Designing a minibinder for a sea urchin fatty acid-binding protein-like target

Target, a fatty acid-binding protein-like sequence from Euechinoidea: MAAEGEAQVPNFTGYWKLERNDENFDKYLQEVGVNFVMRKVIKNASMYQDIEQDGNNFKLKVILPVATQELTFTVGEEFEFYHSFRKMTIRRIAKWEATALVTRPVSDDKDPTERRELDGEFLVLTLTKGSVSTKRYFKRATKK

Starting binder: DEREARRRIRRIKRRIRRALADGDQARVQELVDEFLRALASGPPELADYANALAFDPNVALPLNLDD

Co-folded model of the target and the binder:
């Protein structure tokens, strides 16, 4: 039997610019506790994802005008990062669900789930916390 | 110093509220950019707050930046 149908993962490698948020984004931010002014700040901030992927191995940067967060992880293996404002280490694990890359908290079910998937020319990031979720749409861009 | 940085942050927040009430989206965008720069160039706690706001909106809850 042919092995060529096995587990070929999508390739998210690219420099991705946030183009828009869906209609639920403000409500999502409100439900997770972001105040009015800060919701407007977040909604109007430029955001990029710079993703380097080799199979299950990822180096993923989330880039804002004044800050960059870098994560290095392997799908199936727990990883951690330091949250500088909360002064604590956050632990997550990424798994494939069909063609989506899903990152979940390891020990705190209340932290959000991040789902990344390709849809046409977009990288779609779905954020879910409890019963609320929202989608953010990223499109390929050119690095300066 | 930290007191000056926090006063600047409060002023920018007030201007954002005013621009939103006026429906002036271009002005809101300018003020948001100014706000983020003011946080990042401020004392470490404010710079950490700017990073937290950007990293993951659900994780970076709107902590009180004691005005």
């Amino acid at each position: 039997m042919a092995a060529e149908g096995e587990a070929q993962v999508p390739n998210f490698t690219g420099y991705w610019k946030l183009e828009r948020n869906d209609e639920n984004f403000d409500k999502y931010l409100q439900e997770v506790g972001v105040n009015f002014v800060m919701r407007k700040v977040i909604k109007n901030a430029s955001m990029y994802q710079d993703i380097e992927q080799d199979g299950n191995n990822f180096k993923l940067k989330v880039i804002l005008p004044v800050a960059t967060q870098e994560l290095t992880f392997t799908v199936g293996e727990e990883f951690e990062f330091y949250h500088s404002f909360r002064k604590m280490t956050i632990r997550r694990i990424a798994k494939w669900e069909a063609t989506a890359l899903v990152t979940r908290p390891v020990s705190d079910d209340k932290d959000p789930t991040e789902r990344r998937e390709l849809d046409g020319e977009f990288l779609v990031l779905t954020l879910t916390k409890g019963s609320v979720s929202t989608k953010r749409y990223f499109k390929r861009a050119t690095k300066k | 110093d930290e007191r000056e940085a926090r006063r600047r942050i409060r002023r920018i927040k007030r201007r954002i509220r005013r621009a939103l009430a006026d429906g002036d989206q271009a002005r809101v965008q300018e003020l948001v950019d100014e706000f983020l720069r003011a946080l990042a160039s401020g004392p470490p706690e404010l710079a950490d707050y700017a990073n937290a706001l950007a990293f993951d909106p659900n994780v970076a809850l709107p902590l009180n930046l004691d005005d």

All structures and binding changes described here are computed predictions, not laboratory measurements.

Design 1. For V28Y, predicted binding deteriorates sharply relative to the baseline, which for now is the starting binder. V28 sits in the binder's second helix and only grazes target N44. With tyrosine there, the complex has no reliable pose, so the new contacts can't be read. A large aromatic ring may simply need more room than this spot offers. Valine stays.

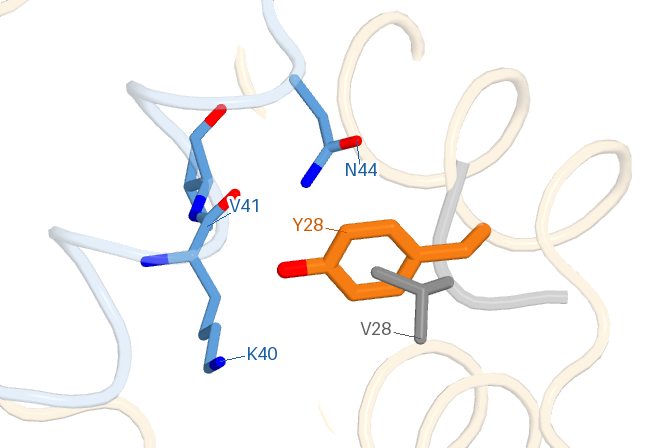
V28Y beside target K40, V41 and N44, with the old side chain in gray, the new one in orange and target residues in blue. Each close-up shows one of several predicted models, with close polar atoms joined by dashes; the text counts only contacts that most of the models share.

Design 2. With P62E applied, binding to the target is predicted to hold steady. P62, in the binder's fourth helix, rests against G33 in a target loop. The glutamate instead lies against target F85 and forms a salt bridge with target R86. The charges are complementary, but trading one contact for the others brings no clear gain, and the baseline is unchanged.

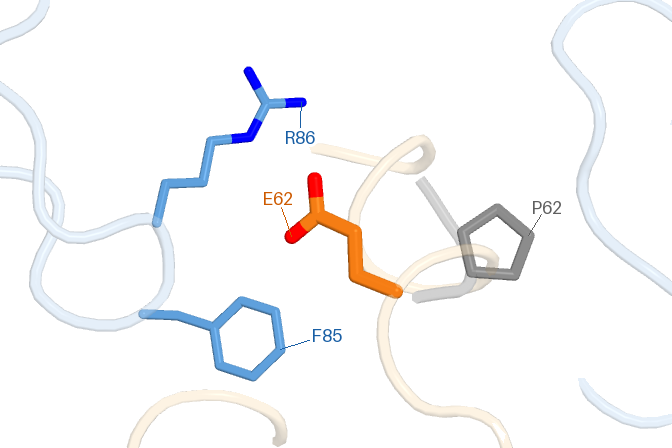
P62E with target F85 and R86, the old binder overlaid on the new pose.

Design 3. The binder with R17F is a comparable predicted hit to the baseline. In the first helix, R17 leans on target V37, and phenylalanine extends that contact to target F36 and K40. Elsewhere, binder L20 loses target F36, binder Q29 loses its hydrogen bond to the backbone of target N44, and binder P62 leaves target G33. The gains and losses plausibly cancel, and arginine is retained.

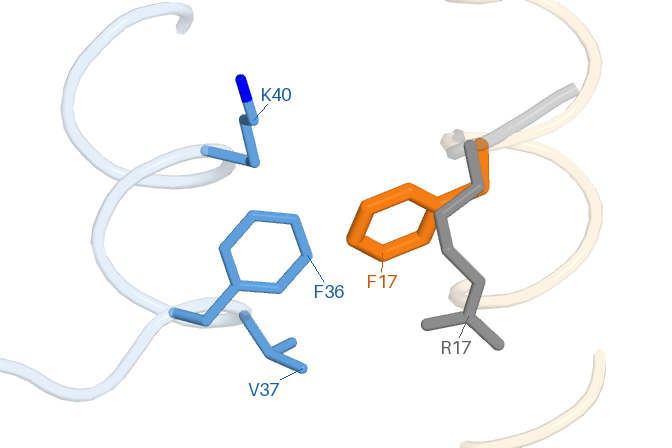
R17F with target F36, V37 and K40, the old binder overlaid on the new pose.

Design 4. For L61A, predicted binding improves on the baseline. The leucine, in the fourth helix, only brushes target V32, and the alanine just as lightly brushes target V34. Binder P62 also comes off target G33. No added contact explains the gain, though a smaller side chain might let this helix settle more comfortably against the target loop. L61A joins the baseline.

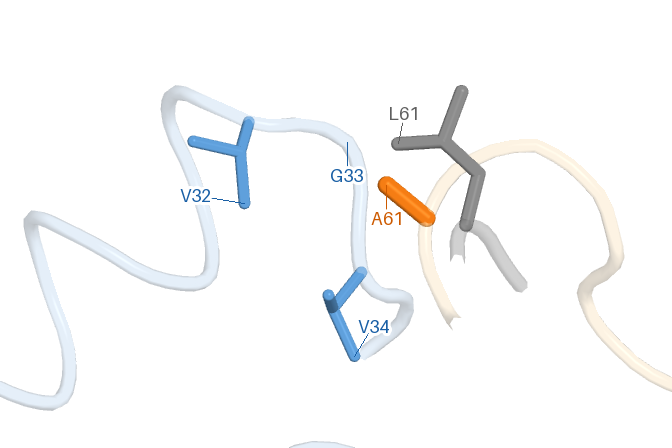
L61A next to target V32, G33 and V34.

Design 5. With V32I applied, modelled binding is reduced. Binder V32, in the second helix, nestles against V41 and N44 on a target helix. Isoleucine keeps the same branched, hydrophobic character and adds just one carbon, yet the model can no longer place the binder with confidence. That suggests a snug fit with little space to spare, and the substitution is dropped.

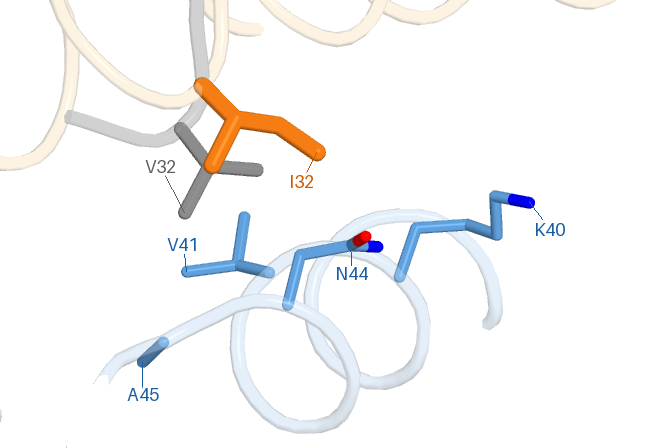
V32I among target K40, V41, N44 and A45.

Design 6. The binder with A54N is a weaker predicted hit than the baseline. A54, in the third helix, sits against L64 and A67 on the target's strands. The asparagine version has no dependable pose, so any explanation is tentative. A larger, polar amide is probably a poor match for these nonpolar side chains, which offer it no hydrogen bonds. Alanine remains.

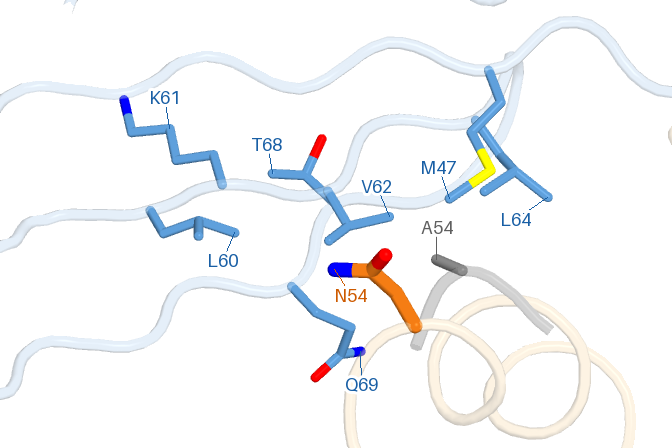
A54N near target V62, L64, T68 and Q69, the variant overlaid on the earlier design's pose.

Design 7. For N64Y, predicted binding falls far below the baseline. N64, in the binder's tail loop, lies against target N35 and hydrogen-bonds to its side chain and to the backbone of target G33 and N35. Tyrosine leaves the binder's placement uncertain. It cannot reproduce the compact amide's bonding geometry, and its bulk may also crowd the loop. The baseline keeps asparagine.

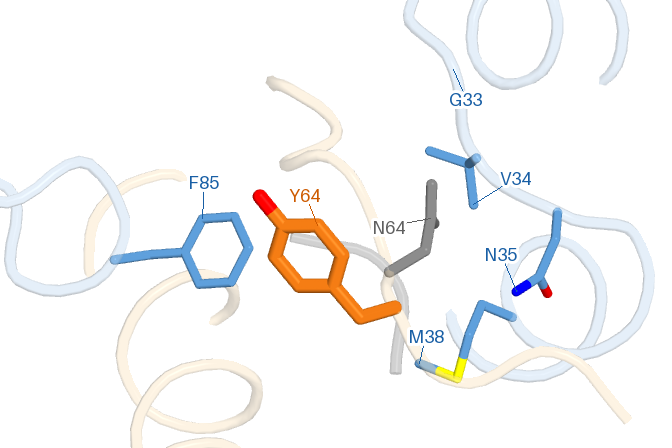
N64Y with target G33, V34, N35, M38 and F85.

Design 8. With P62E applied again, this time alongside L61A, predicted binding is enhanced. The proline now has no stable contact with the target, while the glutamate once more meets target F85 and pairs with target R86. Binder P57 gains target I42, and binder V59 gains target F85. These changes apparently outweigh the loss of binder N64's hydrogen bonds and a new, repulsive approach of binder D56 to target D111. Only L61A separates this from design 2, so the glutamate's value depends on its neighbor, perhaps because the proline no longer has a contact to give up. P62E is carried forward.

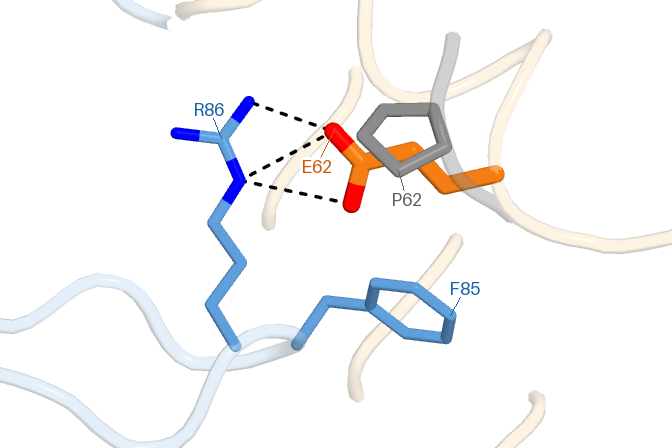
P62E alongside target F85 and R86.

Design 9. The binder with E45A is a weaker predicted hit than the baseline. Position 45, in the third helix, makes only glancing contact with target F85 as either glutamate or alanine. Farther away, binder N58 gains a hydrogen bond to the backbone of target K110, and binder A61 slips off target V34. The local contacts don't account for the drop. Glutamate stays.

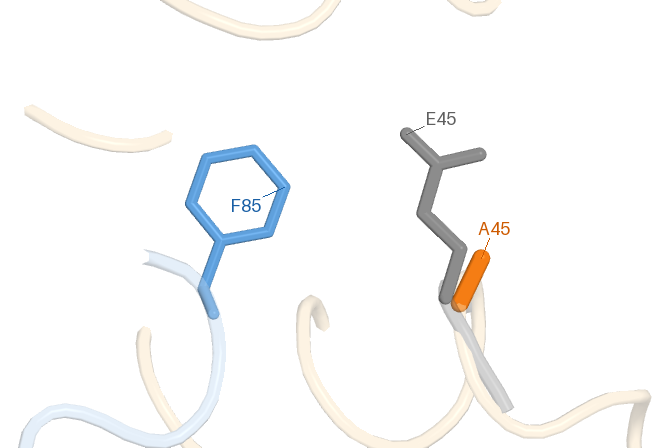
E45A near target F85.

Design 10. For A61I, predicted binding deteriorates relative to the baseline. By now binder A61 sits against target G33 and V34. Isoleucine keeps those contacts and adds target V32, while binder E62 presses more closely on target R86, so more contact is not always better. Alanine has outperformed both leucine and isoleucine here, which suggests that this loop favors a small partner. A61 is kept.

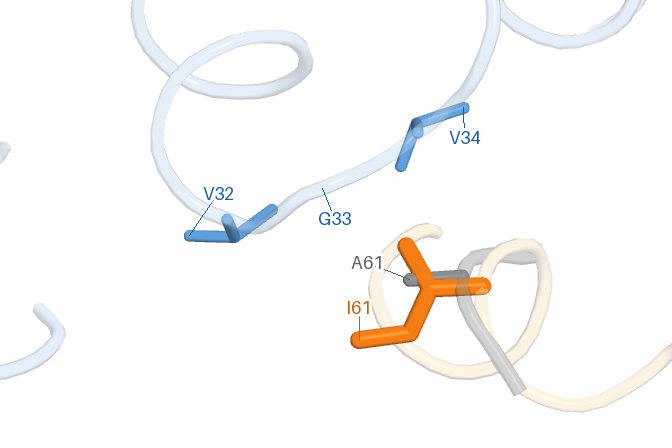
A61I against target V32, G33 and V34.

Design 11. With Y49F applied, binding is expected to strengthen. Both rings, projecting from the third helix, contact target M38 and F85. The only chemical difference is the hydroxyl, and removing it probably suits these greasy neighbors. In addition, binder L53 picks up target I42, and binder D56 is no longer close to the like charge of target D111. Y49F enters the baseline.

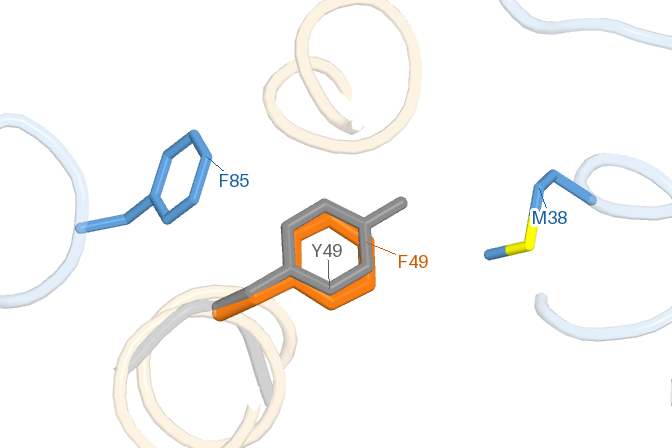
Y49F with target M38 and F85.

Design 12. The binder with K13M is a stronger predicted hit than the baseline. Lysine and methionine both reach from the first helix to target V37, and no contacts change elsewhere. The likely advantage is chemical: methionine offers a similarly long, flexible side chain without bringing a positive charge to a hydrophobic surface. The substitution is adopted.

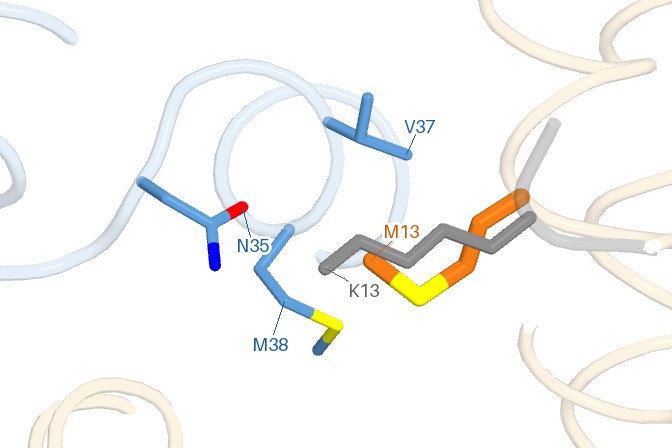
K13M beside target N35, V37 and M38.

Design 13. For L36F, predicted binding improves relative to the baseline. Binder L36, in the second helix, touches P65 and V66 in a target loop. Phenylalanine keeps these and also reaches target V41 and A45, apparently filling a hydrophobic gap between that loop and the target helix. The third helix adjusts too: binder D48 exchanges a backbone hydrogen bond to target S84 for a side-chain one and gains target F85, binder A54 trades target A67 for V62, and binder L53 loosens from target I42. L36F is carried forward.

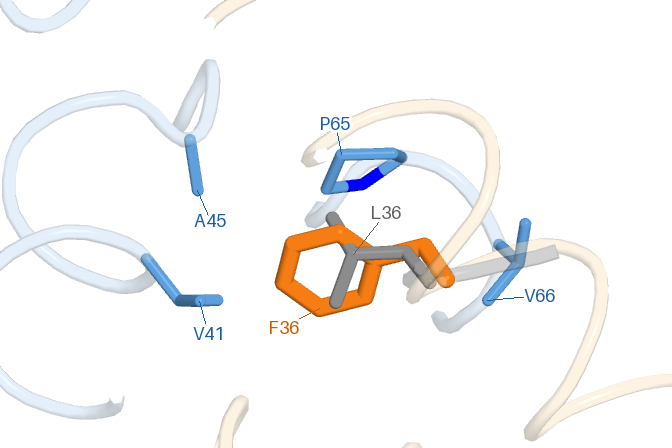
Binder L36F among target V41, A45, P65 and V66.

Design 14. With E62A applied, modelled binding is reduced. Alanine gives up the salt bridge to target R86 and scarcely reaches target F85. Binder D56 takes over R86 and hydrogen-bonds to target H83, but leaves target P112. Binder A54 also loses target Q69, and binder P57 loses target L29. The replacement salt bridge evidently doesn't compensate, which supports a real role for the glutamate. E62 stays.

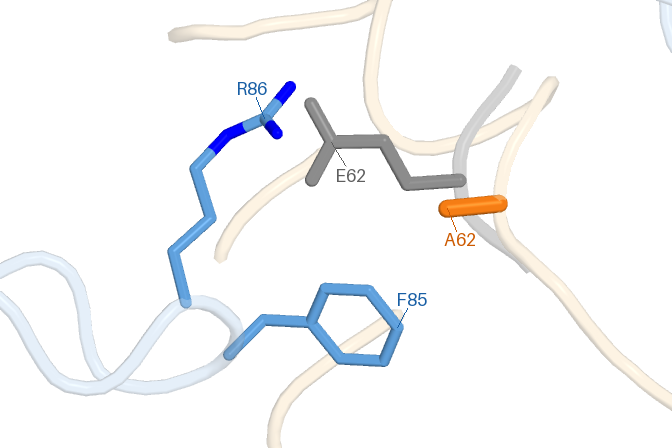
E62A with target F85 and R86.

Design 15. The binder with A50M is a far weaker predicted hit than the baseline. A50, in the third helix, lightly touches target L64, V66 and A67. Methionine makes firmer contact with target V66, but binder F36 loses that same residue, and binder Q25 and Q29 lose their hydrogen bonds to target N44. The longer side chain seems to lever the second helix away from its partners, and it is not kept.

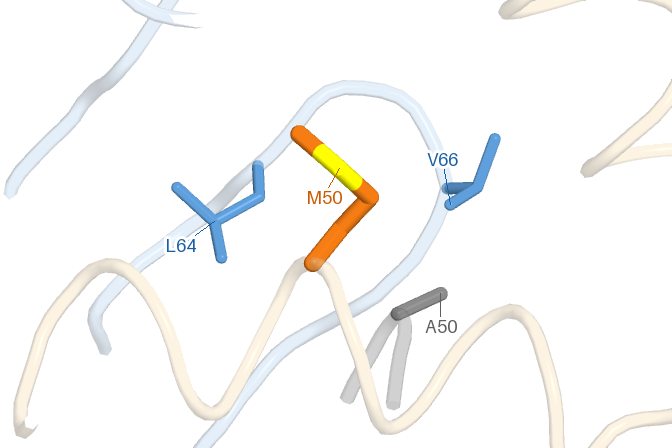
A50M next to target L64 and V66.

Design 16. For L53Y, predicted binding drops steeply from the baseline. The leucine, also in the third helix, only skims target I42 and L64, whereas tyrosine presses on both. Binder P57 then loses target L29 and L127, and binder D48 reverts to a backbone hydrogen bond with target S84. Binder A52 gains target F85 and binder D56 pairs with target R86, but the ring probably displaces more useful packing than it supplies. Leucine remains.

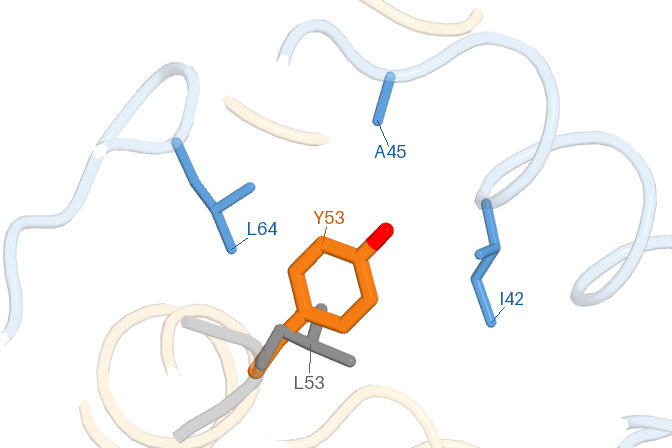
L53Y near target I42, A45 and L64.

Design 17. With L20Y applied, predicted binding is maintained. From the first helix, leucine and tyrosine both lie against target F36 and K40, and the rest of the interface is undisturbed. This site appears to have room for a ring but nothing further for it to grip. The baseline retains leucine.

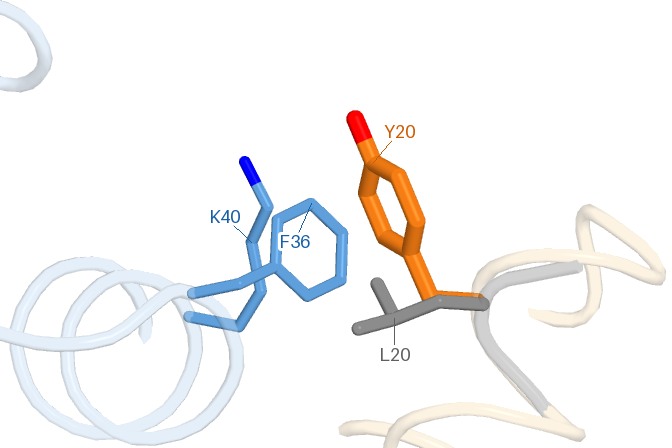
L20Y against target F36 and K40.

Design 18. The binder with A60Y is a much weaker predicted hit than the baseline. A60, in the fourth helix, rests on target V34, and tyrosine extends to target M38 and I42 as well. Meanwhile binder P57 loses I42, binder D48 loses its hydrogen bond to target S84, and binder D56 moves from target P112 to H83 and R86. The ring likely competes for space that P57 already uses, so alanine is kept.

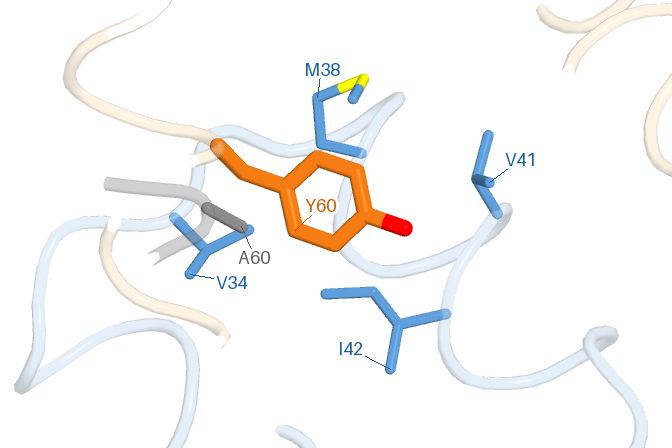
A60Y among target V34, M38, V41 and I42.

Design 19. For E45A, now tested with Y49F, K13M and L36F in place, predicted binding is about level with the baseline. The glutamate lies against target F85, while alanine hardly reaches it, and nothing else shifts. The contacts don't explain why this substitution is tolerated here but costly in design 9. It helps in neither setting and is left out.

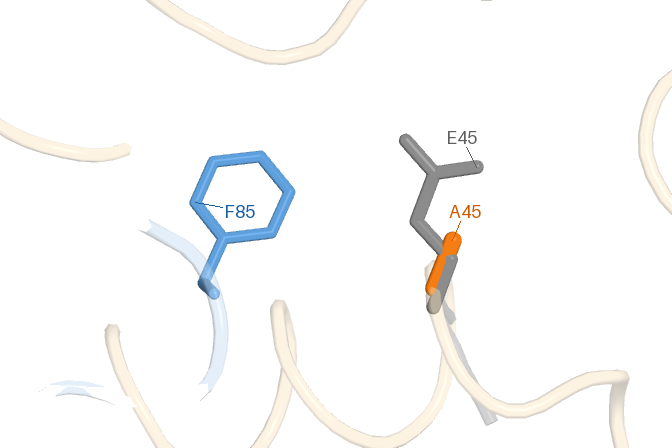
E45A beside target F85.

The best binder overall is design 13, which carries K13M, L36F, Y49F, L61A and P62E. It has a confidently modelled interface and is predicted to bind far better than the starting binder.

Final binder: DEREARRRIRRIMRRIRRALADGDQARVQELVDEFFRALASGPPELADFANALAFDPNVAAELNLDD

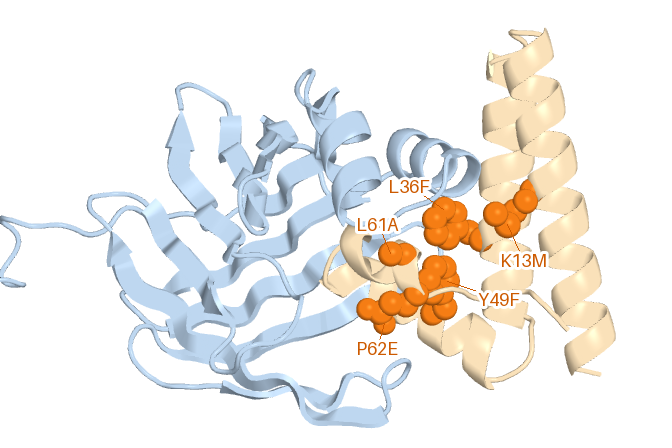
The whole final complex, with the target in pale blue, the binder in pale orange and the side chains that differ from the start as orange spheres.

So what does this target want? The predictions favor hydrophobic coverage of the target helix bearing F36, V37, M38 and V41, supplied by binder M13, I16, L20, V32 and F35. Methionine is preferred to lysine at binder position 13, while positions 17 and 20 accept an aromatic ring without benefit. Phenylalanine is favored at binder position 36, spanning target V41, A45, P65 and V66, and at position 49, against target M38 and F85. Binder F55, against target Q69, L71 and F81, and binder P57, against target L29, I42 and L127, extend the packing, though neither was varied.

Among polar contacts, the predictions favor glutamate at binder position 62 facing target R86, with alanine beside it at 61. The best model also has hydrogen bonds from binder Q25 and Q29 to target N44, binder D48 to target S84, binder N51 to target Q69 and binder N58 to target Y28, although these positions were not tested directly.

The main thing the predictions disfavor is misplaced bulk. They prefer alanine at binder positions 50, 54, 60 and 61, valine at 28 and 32, leucine over tyrosine at 53, and asparagine over tyrosine at 64. A light contact does not necessarily mean there is space to fill, and a larger side chain looks most promising when its neighbors keep their hold on the target.